# Mutating a nanobody against NAD(P)H-hydrate epimerase

The target is an NAD(P)H-hydrate epimerase from Opisthokonta, and the sequence used may be one domain of it.

Target sequence: MAAIRHLTSKLAQQIDEELMSASGSQFSLDQLMELAGLACAQTLATVYKNDKYPRVLVCCGPGNQGGDGLVAARHLRMFGYSPSVYMPKPGSKDIYKRLQHQCTVNDIPILNVQPDPIATLKSALDNTDVVLDAIFGFSFQPPIRSPFDAVLRLIKQSKKPVMSVDIPSGWDVEGGNVHDDAESGSKVGLEPDVLISLTAPKEGVRLFQGRHFLGGRFVPGALAERYQLNLPPYPGFDQIVELPRGGKL

The binder is a nanobody (VHH) of 124 residues.

Starting sequence: EVQLLESGGGEVQPGGSLRLSCAASGFTVSKYFVSWYRQAPGKQREWVSTIEFDGRTNYAESVKGRFTISRDNAKNTLYLQMSSLRAEDTAVYYCAKEVMTRSNSEDDTSGNYWGQGTLVTVKP

Backbone model:
């Protein structure tokens, strides 16, 4: 029995390039992000039922990981949740502007972070049932720059349930939560209760102990075979599948 | 080895036109997203235009209707035709091979391959 493959940053990037290139699968970034965000929303809805966890704070980084978060927020709204978007450093590219607009037309608040994004976050966390971490993905490299260093500390201090997209923010993509935060005396990275890996899990989450899902049901069979991904079958029409928890015994 | 070599910069009067070229080697421009960026003195590098591998083009709002991105696949070369130039278009212009990724760092241009740039000066 072959175990699911865990990817290095280099392999994850190689697979993304093949999915999107003219000589590969020719998916657009929009198509992949829509399926990724839907999978994130389905995972959150599977674990955190609306009657107990209606208020979702979606924390978005400035790039494609934040884009996945914006898509997830839109799907969560359509699922009957009450998402809010915290995005202290919005990205400038057309795709991110379109995703922000889509949140607005679906009555999803994008929180005003001026003049003090940290004060905004403190207030938002008080009114939140669960945090969706869409800040950093598999291409993350330290150091964490302001304001995201303080953002990660506040999320950790809040003790709110956290679901992370792809890689928990602040983790080393291959080594896990290994970076020290001299200011707090603990590890930099978030400690989520739930993780969704997209496409395939990365090496850094091999021993993740929370509930772990796979999403991104867009990988062509031939591609998965060439990279020996050993992806599990997705049930029926689901966009997600739950993976075994890591490293137990 | 990926290399990008910009040329065609120079001085121009307001309202004038200029055509930038970017000779690419080490990859096939028609198989990737390729872009122009610019950096004015004292400012951060900003995105100007992208041509996607299927030929679809995108432009920053500040240049839409005045700039046209194109490519010559036989010469493996990217172009930027600039018209109706304004003083605020003065910058070093860079061509880039976009990283095709679902993930990026804090900087959404991290992992791009860059040329050395070519200077465009629009005289007041």
């Amino acid at each position: 029995m072959a175990a699911i493959r865990h990817l290095t940053s280099k392999l994850a990037q190689q697979i993304d390039e093949e999915l999107m290139s003219a000589s590969g699968s020719q998916f657009s970034l929009d198509q992949l992000m829509e399926l990724a965000g839907l999978a994130c929303a389905q995972t959150l809805a599977t674990v955190y039922k609306n009657d107990k966890y209606p208020r979702v704070l979606v924390c978005c980084g400035p790039g494609n990981q934040g884009g996945d978060g914006l898509v997830a927020a839109r799907h969560l709204r359509m699922f009957g949740y009450s998402p809010s978007v915290y995005m202290p450093k919005p990205g400038s590219k057309d795709i991110y502007k379109r995703l922000q607009h889509q949140c607005t037309v679906n009555d999803i608040p994008i929180l005003n972070v001026q003049p003090d994004p940290i004060a905004t976050l403190k207030s938002a966390l008080d009114n939140t049932d669960v945090v969706l971490d869409a800040i950093f993905g598999f291409s993350f490299q330290p150091p964490i720059r302001s304001p995201f260093d303080a953002v990660l500390r506040l999320i950790k201090q809040s003790k709110k349930p956290v679901m992370s997209v792809d890689i928990p923010s602040g983790w080393d993509v291959e080594g896990g939560n290994v970076h020290d935060d001299a200011e707090s005396g603990s590890k930099v990275g978030l400690e989520p209760d739930v993780l969704i890996s997209l496409t395939a899990p990365k090496e850094g989450v091999r021993l993740f102990q929370g509930r772990h899902f796979l999403g991104g049901r867009f990988v062509p069979g031939a591609l998965a075979e060439r990279y020996q991904l050993n992806l599990p079958p997705y049930p029926g029409f689901d966009q997600i599948v739950e993976l075994p928890r890591g490293g137990k015994l | 080895e990926v290399q990008l070599l910009e040329s065609g910069g120079g001085e121009v009067q307001p309202g004038g036109s200029l055509r930038l070229s970017c000779a690419a080697s080490g990859f096939t421009v028609s198989k990737y997203f390729v872009s122009w960026y610019r950096q004015a003195p004292g400012k951060q590098r900003e995105w100007v235009s992208t041509i996607e591998f299927d030929g679809r083009t995108n432009y920053a709002e500040s240049v839409k209707g005045r700039f046209t991105i194109s490519r010559d696949n036989a010469k493996n070369t990217l172009y930027l035709q600039m018209s109706s130039l304004r003083a605020e278009d003065t910058a070093v212009y860079y061509c880039a091979k976009e990283v095709m990724t679902r993930s990026n760092s804090e900087d959404d241009t991290s992992g791009n391959y860059w040329g050395q740039g070519t200077l465009v000066t629009v005289k007041p």

The site on the target combines helix residues, including Q13, D16, E17, L32, N64 and D94, with loop residues such as M20 to S23, Q26 to S28, K93 and G137 to S139. Numbering is sequential along each chain and follows no antibody scheme. All structures and binding outcomes here are computed, and none is measured.

## Trial 1: K31D

Binder K31, in CDR1, rests against target A22. Against the running best, still the starting design, the K31D variant ties on predicted affinity.

The aspartate hydrogen-bonds to target A22 and S23. These bonds may only repay the cost of taking water away from a carboxylate. The mutation is not kept.

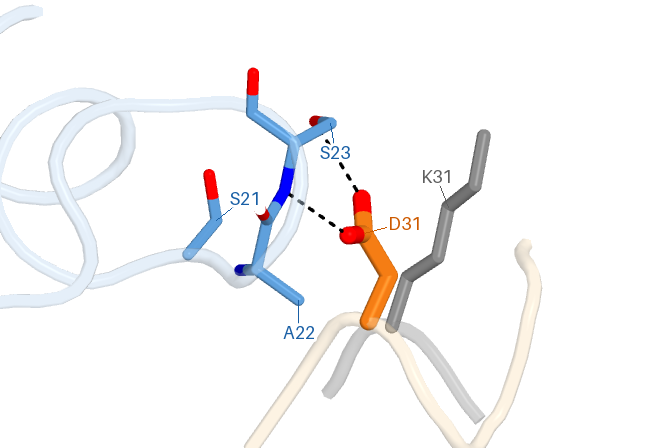
K31D beside target S21, A22 and S23, with the old side chain gray, the new one orange and target residues blue. Throughout, dashed lines are the polar contacts of just the one model drawn; the text counts only contacts that most of the models share.

## Trial 2: N58D

Binder N58, in CDR2, has no lasting contact with the target. If N58D is introduced, the predicted verdict for binding is no change.

The aspartate lies against target D94 and hydrogen-bonds to its backbone. Binder E61 gains a salt bridge to target K97, but hydrogen bonds to target Q13 disappear, so gains and losses may cancel. N58 stays.

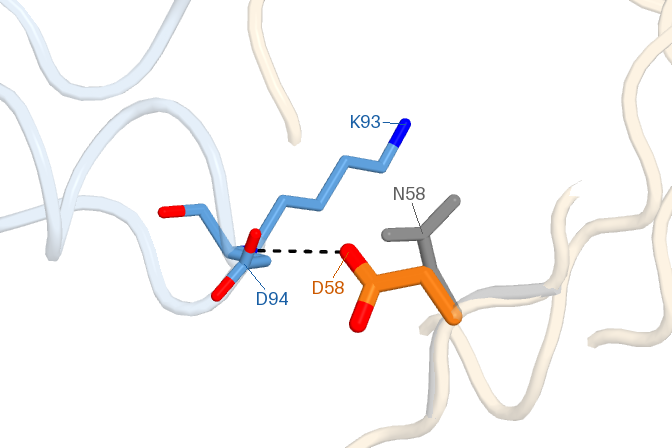
N58D near target K93 and D94, with the old binder laid onto the new pose.

## Trial 3: T101A

Binder T101, in CDR3, hydrogen-bonds to target Q13 and D16 through its hydroxyl and to target N64 through its backbone. Predicted consequence of T101A: preserved binding.

Alanine keeps only the backbone bond, while binder N104 picks up contacts with target Q65. The hydroxyl appears dispensable, but removing it brings no advantage, and T101 stays.

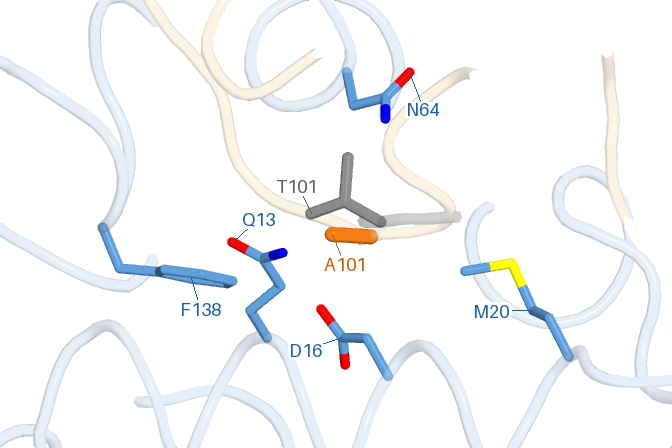
T101A among target Q13, D16, M20, N64 and F138.

## Trial 4: R102N

Binder R102, in CDR3, forms a salt bridge with target D16, lies against L32 and F218, and hydrogen-bonds to L198 and T199. Grafting R102N onto the running best leaves its modelled grip on the target unchanged.

Asparagine retains just a backbone hydrogen bond to target D16. The arginine's contacts may be offset by the cost of burying its charge near target K202, which is also positive. R102 is retained.

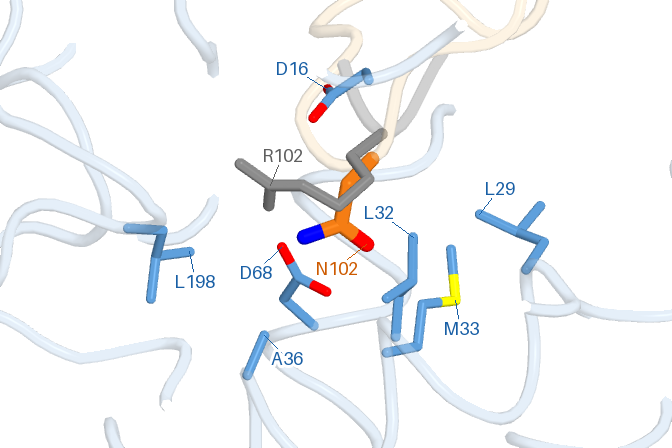
R102N with target D16, L32, D68 and L198 among the surrounding residues.

## Trial 5: Y32I

Binder Y32, in CDR1, touches target E17 and hydrogen-bonds to it. Flagging Y32I: probably indistinguishable from the running best in predicted binding.

Isoleucine makes no persistent contact, which suggests that the tyrosine's bond contributes little overall. The mutation is set aside.

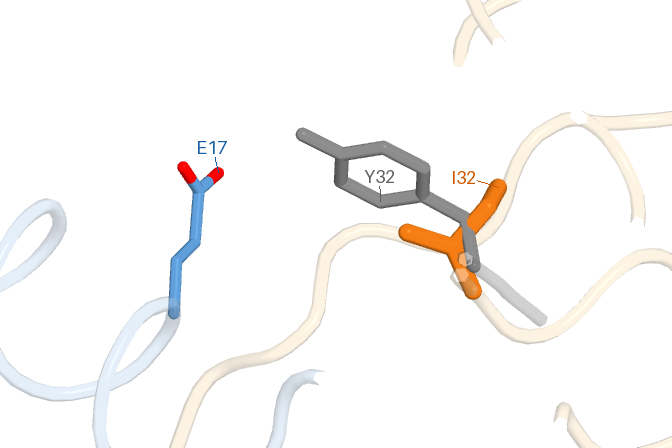
Y32I beside target E17.

## Trial 6: F53R

Binder F53, in CDR2, lays its ring against target M20, S21, A22 and Q26. Against the running best, the F53R variant loses on predicted affinity.

No reliable pose emerges, so there are no new contacts to interpret. A flexible, charged side chain is plausibly a poor substitute for a flat, nonpolar ring on this loop. F53 stays.

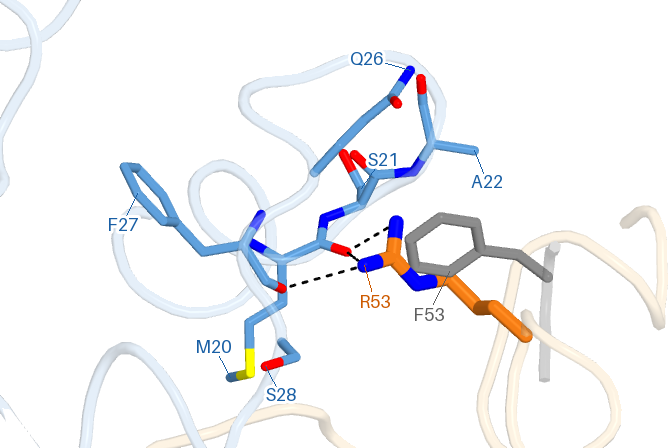
F53R with target M20 to A22 and Q26 to S28.

## Trial 7: S103Y

Binder S103, in CDR3, sits against target F138 and hydrogen-bonds to the backbone of F138 and S139 and to the S139 side chain. If S103Y is introduced, the predicted verdict for binding is impairment.

The variant cannot be placed on the target with confidence. Tyrosine is probably too bulky for the space serine occupies, and its hydroxyl would lie too far out to make the same bonds. S103 stays.

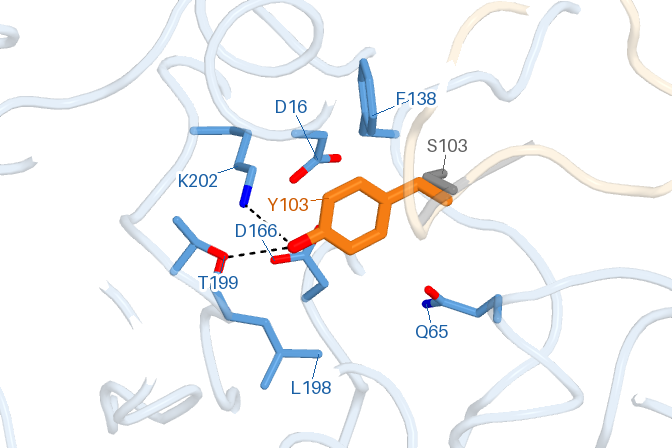
S103Y with target D16, Q65, F138, D166, L198, T199 and K202.

## Trial 8: E98S

Binder E98, in CDR3, forms a salt bridge with target K93. Expected consequence of E98S: preserved binding.

Serine has no stable partner, and the pose shifts. Binder R56 and E61 form salt bridges with target D30 and K97, respectively, while hydrogen bonds to target Q13 are lost. The new pairs may compensate for the missing contacts. The mutation is not kept.

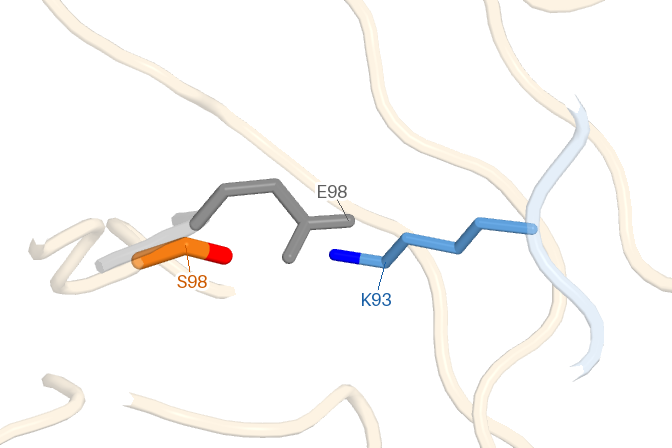
E98S beside target K93.

## Trial 9: V99T

Binder V99, in CDR3, only grazes target Q13. Grafting V99T onto the running best leaves its predicted grip unchanged.

Threonine has nearly the shape of valine and makes the same faint contact. Its hydroxyl apparently finds nothing useful on the target, and V99 stays.

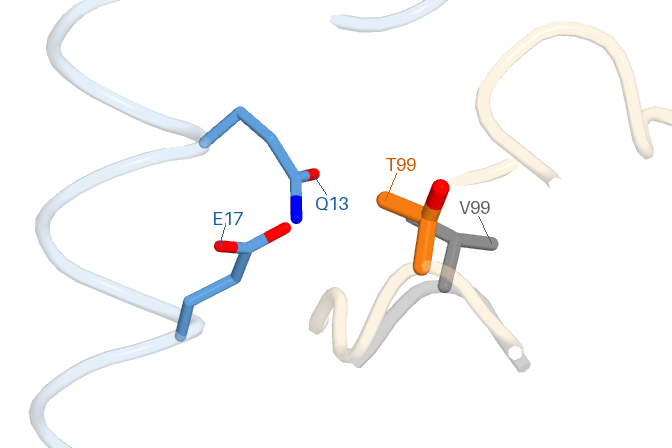
V99T near target Q13 and E17.

## Trial 10: F53K

Lysine replaces binder F53, the ring that covers target M20 to A22 and Q26. Flagging F53K: probably looser than the running best, by prediction.

As with arginine, the pose is too uncertain to read. Both results suggest that this patch prefers a nonpolar ring to a positive side chain, though they cannot separate loss of the ring from addition of charge. F53 stays.

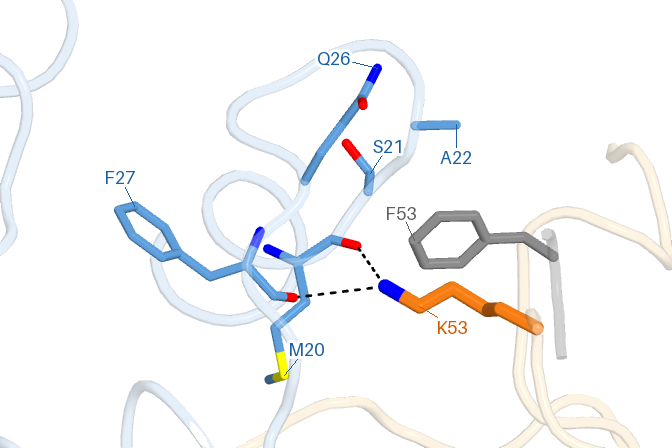
F53K with target M20, S21, A22, Q26 and F27.

## Trial 11: F33Y

Binder F33, in CDR1, makes no consistent target contact, and tyrosine adds a hydroxyl to its ring. Against the running best, the F33Y variant wins on predicted affinity.

The tyrosine brushes target M20, S28 and L29. Elsewhere, binder N58 settles against target D94, and hydrogen bonds to target Q13 are lost. The longer side chain may fill a small gap, but these light contacts do not clearly explain the gain. F33Y is carried forward as the running best.

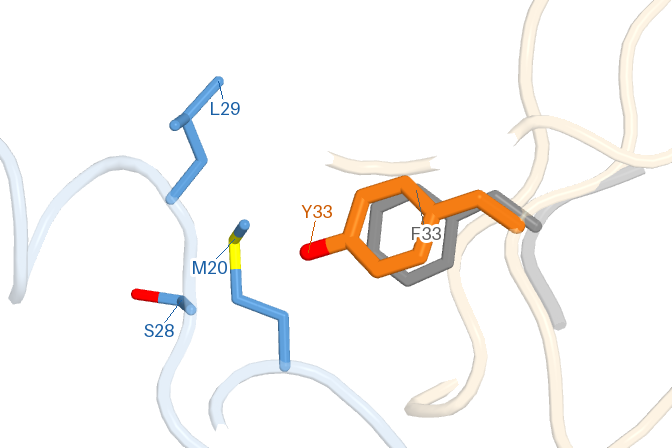
F33Y near target M20, S28 and L29.

## Trial 12: K31D

Binder K31 still rests on target A22, now in a design carrying F33Y. If K31D is introduced here, the predicted verdict for binding is improvement.

The backbone of D31 hydrogen-bonds to that of target A22. Binder K97 gains a salt bridge with target E17, binder M100 also meets E17, and binder N104 meets target N64. The same mutation ties in trial 1, so its benefit seems to depend on Y33, perhaps through a subtly different seating of the loops. The running best becomes K31D/F33Y.

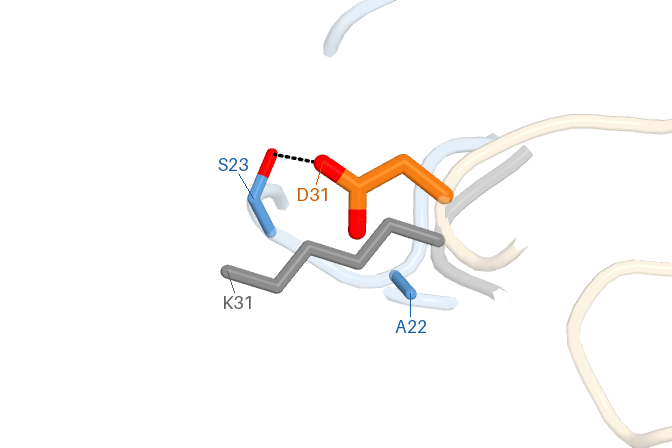
K31D beside target A22 and S23.

## Trial 13: S105G

In the running best, binder S105 in CDR3 skims target I135, F136 and S139 to Q141. Computed consequence of S105G: preserved binding.

Glycine keeps only a faint contact with target S139. Binder D107 gains a salt bridge to target R145, while binder S103 loses its packing against target G137. The serine side chain seems to matter little, and the mutation is not kept.

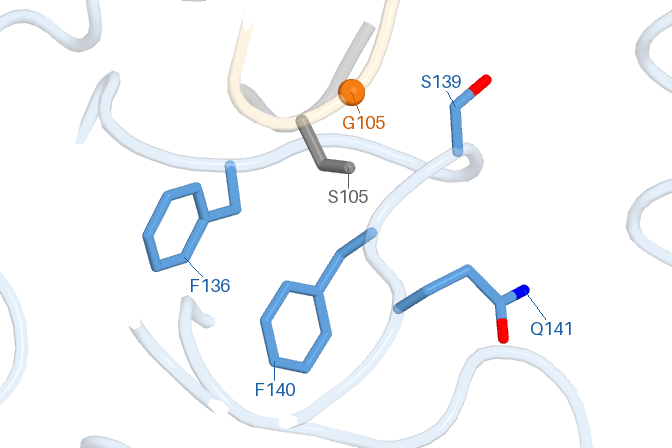
S105G near target F136, S139, F140 and Q141.

## Trial 14: M100V

Binder M100, in CDR3, lies against target E17 and M20, and its backbone hydrogen-bonds to target Q13 and E17. Grafting M100V onto the running best leaves its modelled grip unchanged.

Valine holds only the contact with target M20. Binder Y37 and E98 let go of target K93, while binder D31 engages target S23 and binder K64 pairs with target D94. The exchange appears roughly even, and M100 stays.

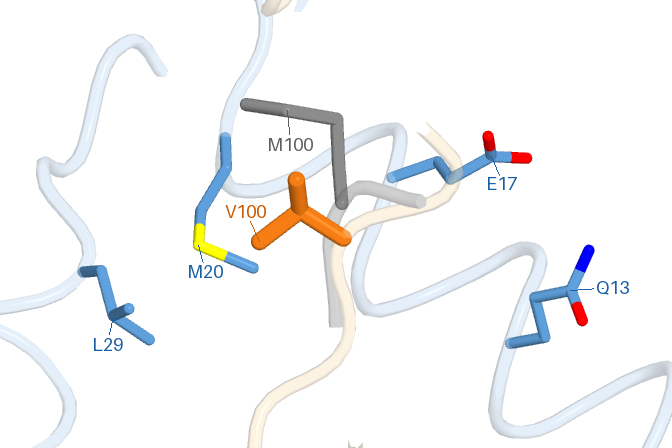
M100V among target Q13, E17, M20 and L29.

## Trial 15: E98K

Binder E98 pairs with target K93, and lysine reverses the binder's charge at this spot. Flagging E98K: probably tighter than the running best, by prediction.

The new lysine only just reaches target E17. Binder framework residues E61 and K64 gain salt bridges to target K97 and D94, respectively, and binder D31 bonds to the backbone of target S23. Binder Y37 loses its hydrogen bond to target K93.

Removing the acid gives only a tie in trial 8, albeit on the starting design, so a positive charge near target E17 may be what helps. Each new salt bridge also appears in a variant that ties, which leaves the cause unsettled. E98K is carried forward.

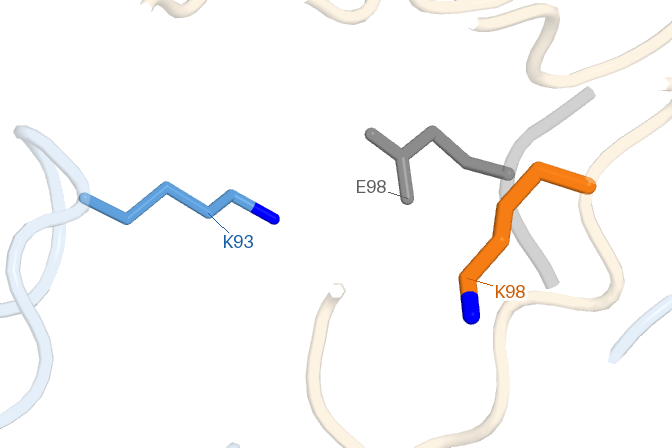
E98K shown with target K93.

## The resulting design

The best design overall is K31D/F33Y/E98K. It is predicted to bind far better than the starting design, and its interface is modelled with confidence.

Final sequence: EVQLLESGGGEVQPGGSLRLSCAASGFTVSDYYVSWYRQAPGKQREWVSTIEFDGRTNYAESVKGRFTISRDNAKNTLYLQMSSLRAEDTAVYYCAKKVMTRSNSEDDTSGNYWGQGTLVTVKP

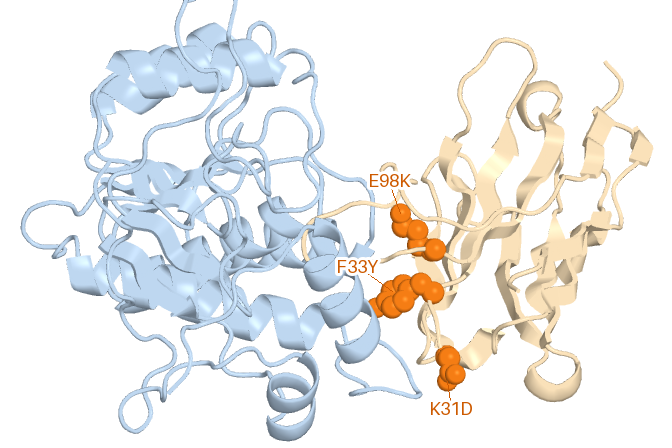
The whole final complex, with the target pale blue, the binder pale orange and the side chains of K31D/F33Y/E98K as orange spheres.

## What this target wants from a binder

The predictions favor a nonpolar ring at binder position 53, spread over target M20 to A22, Q26 and F27. They also favor a small hydrogen-bonding residue at binder position 103, fitted against target G137 to S139. Around it, binder T101, R102 and N104 hold target D16 and N64 partly through backbone bonds, which may be why positions 101 and 102 tolerate smaller side chains.

In CDR1, the predictions favor tyrosine at 33 and, with that tyrosine present, aspartate at 31. On that background, they prefer lysine to glutamate at CDR3 position 98. Salt bridges complete the modelled interface: binder R56 with target D30, binder E61 with target K97, binder K64 with target D94, binder K97 with target E17, binder R102 with target D68, and binder E106 with target K93.

The changes to avoid, by these predictions, are a positive side chain in place of binder F53 and a bulky ring in place of binder S103. An added hydrogen bond or salt bridge is a weak guide by itself, because contacts elsewhere often shift with it. A mutation that ties in predicted binding can be worth testing again once a nearby residue has changed.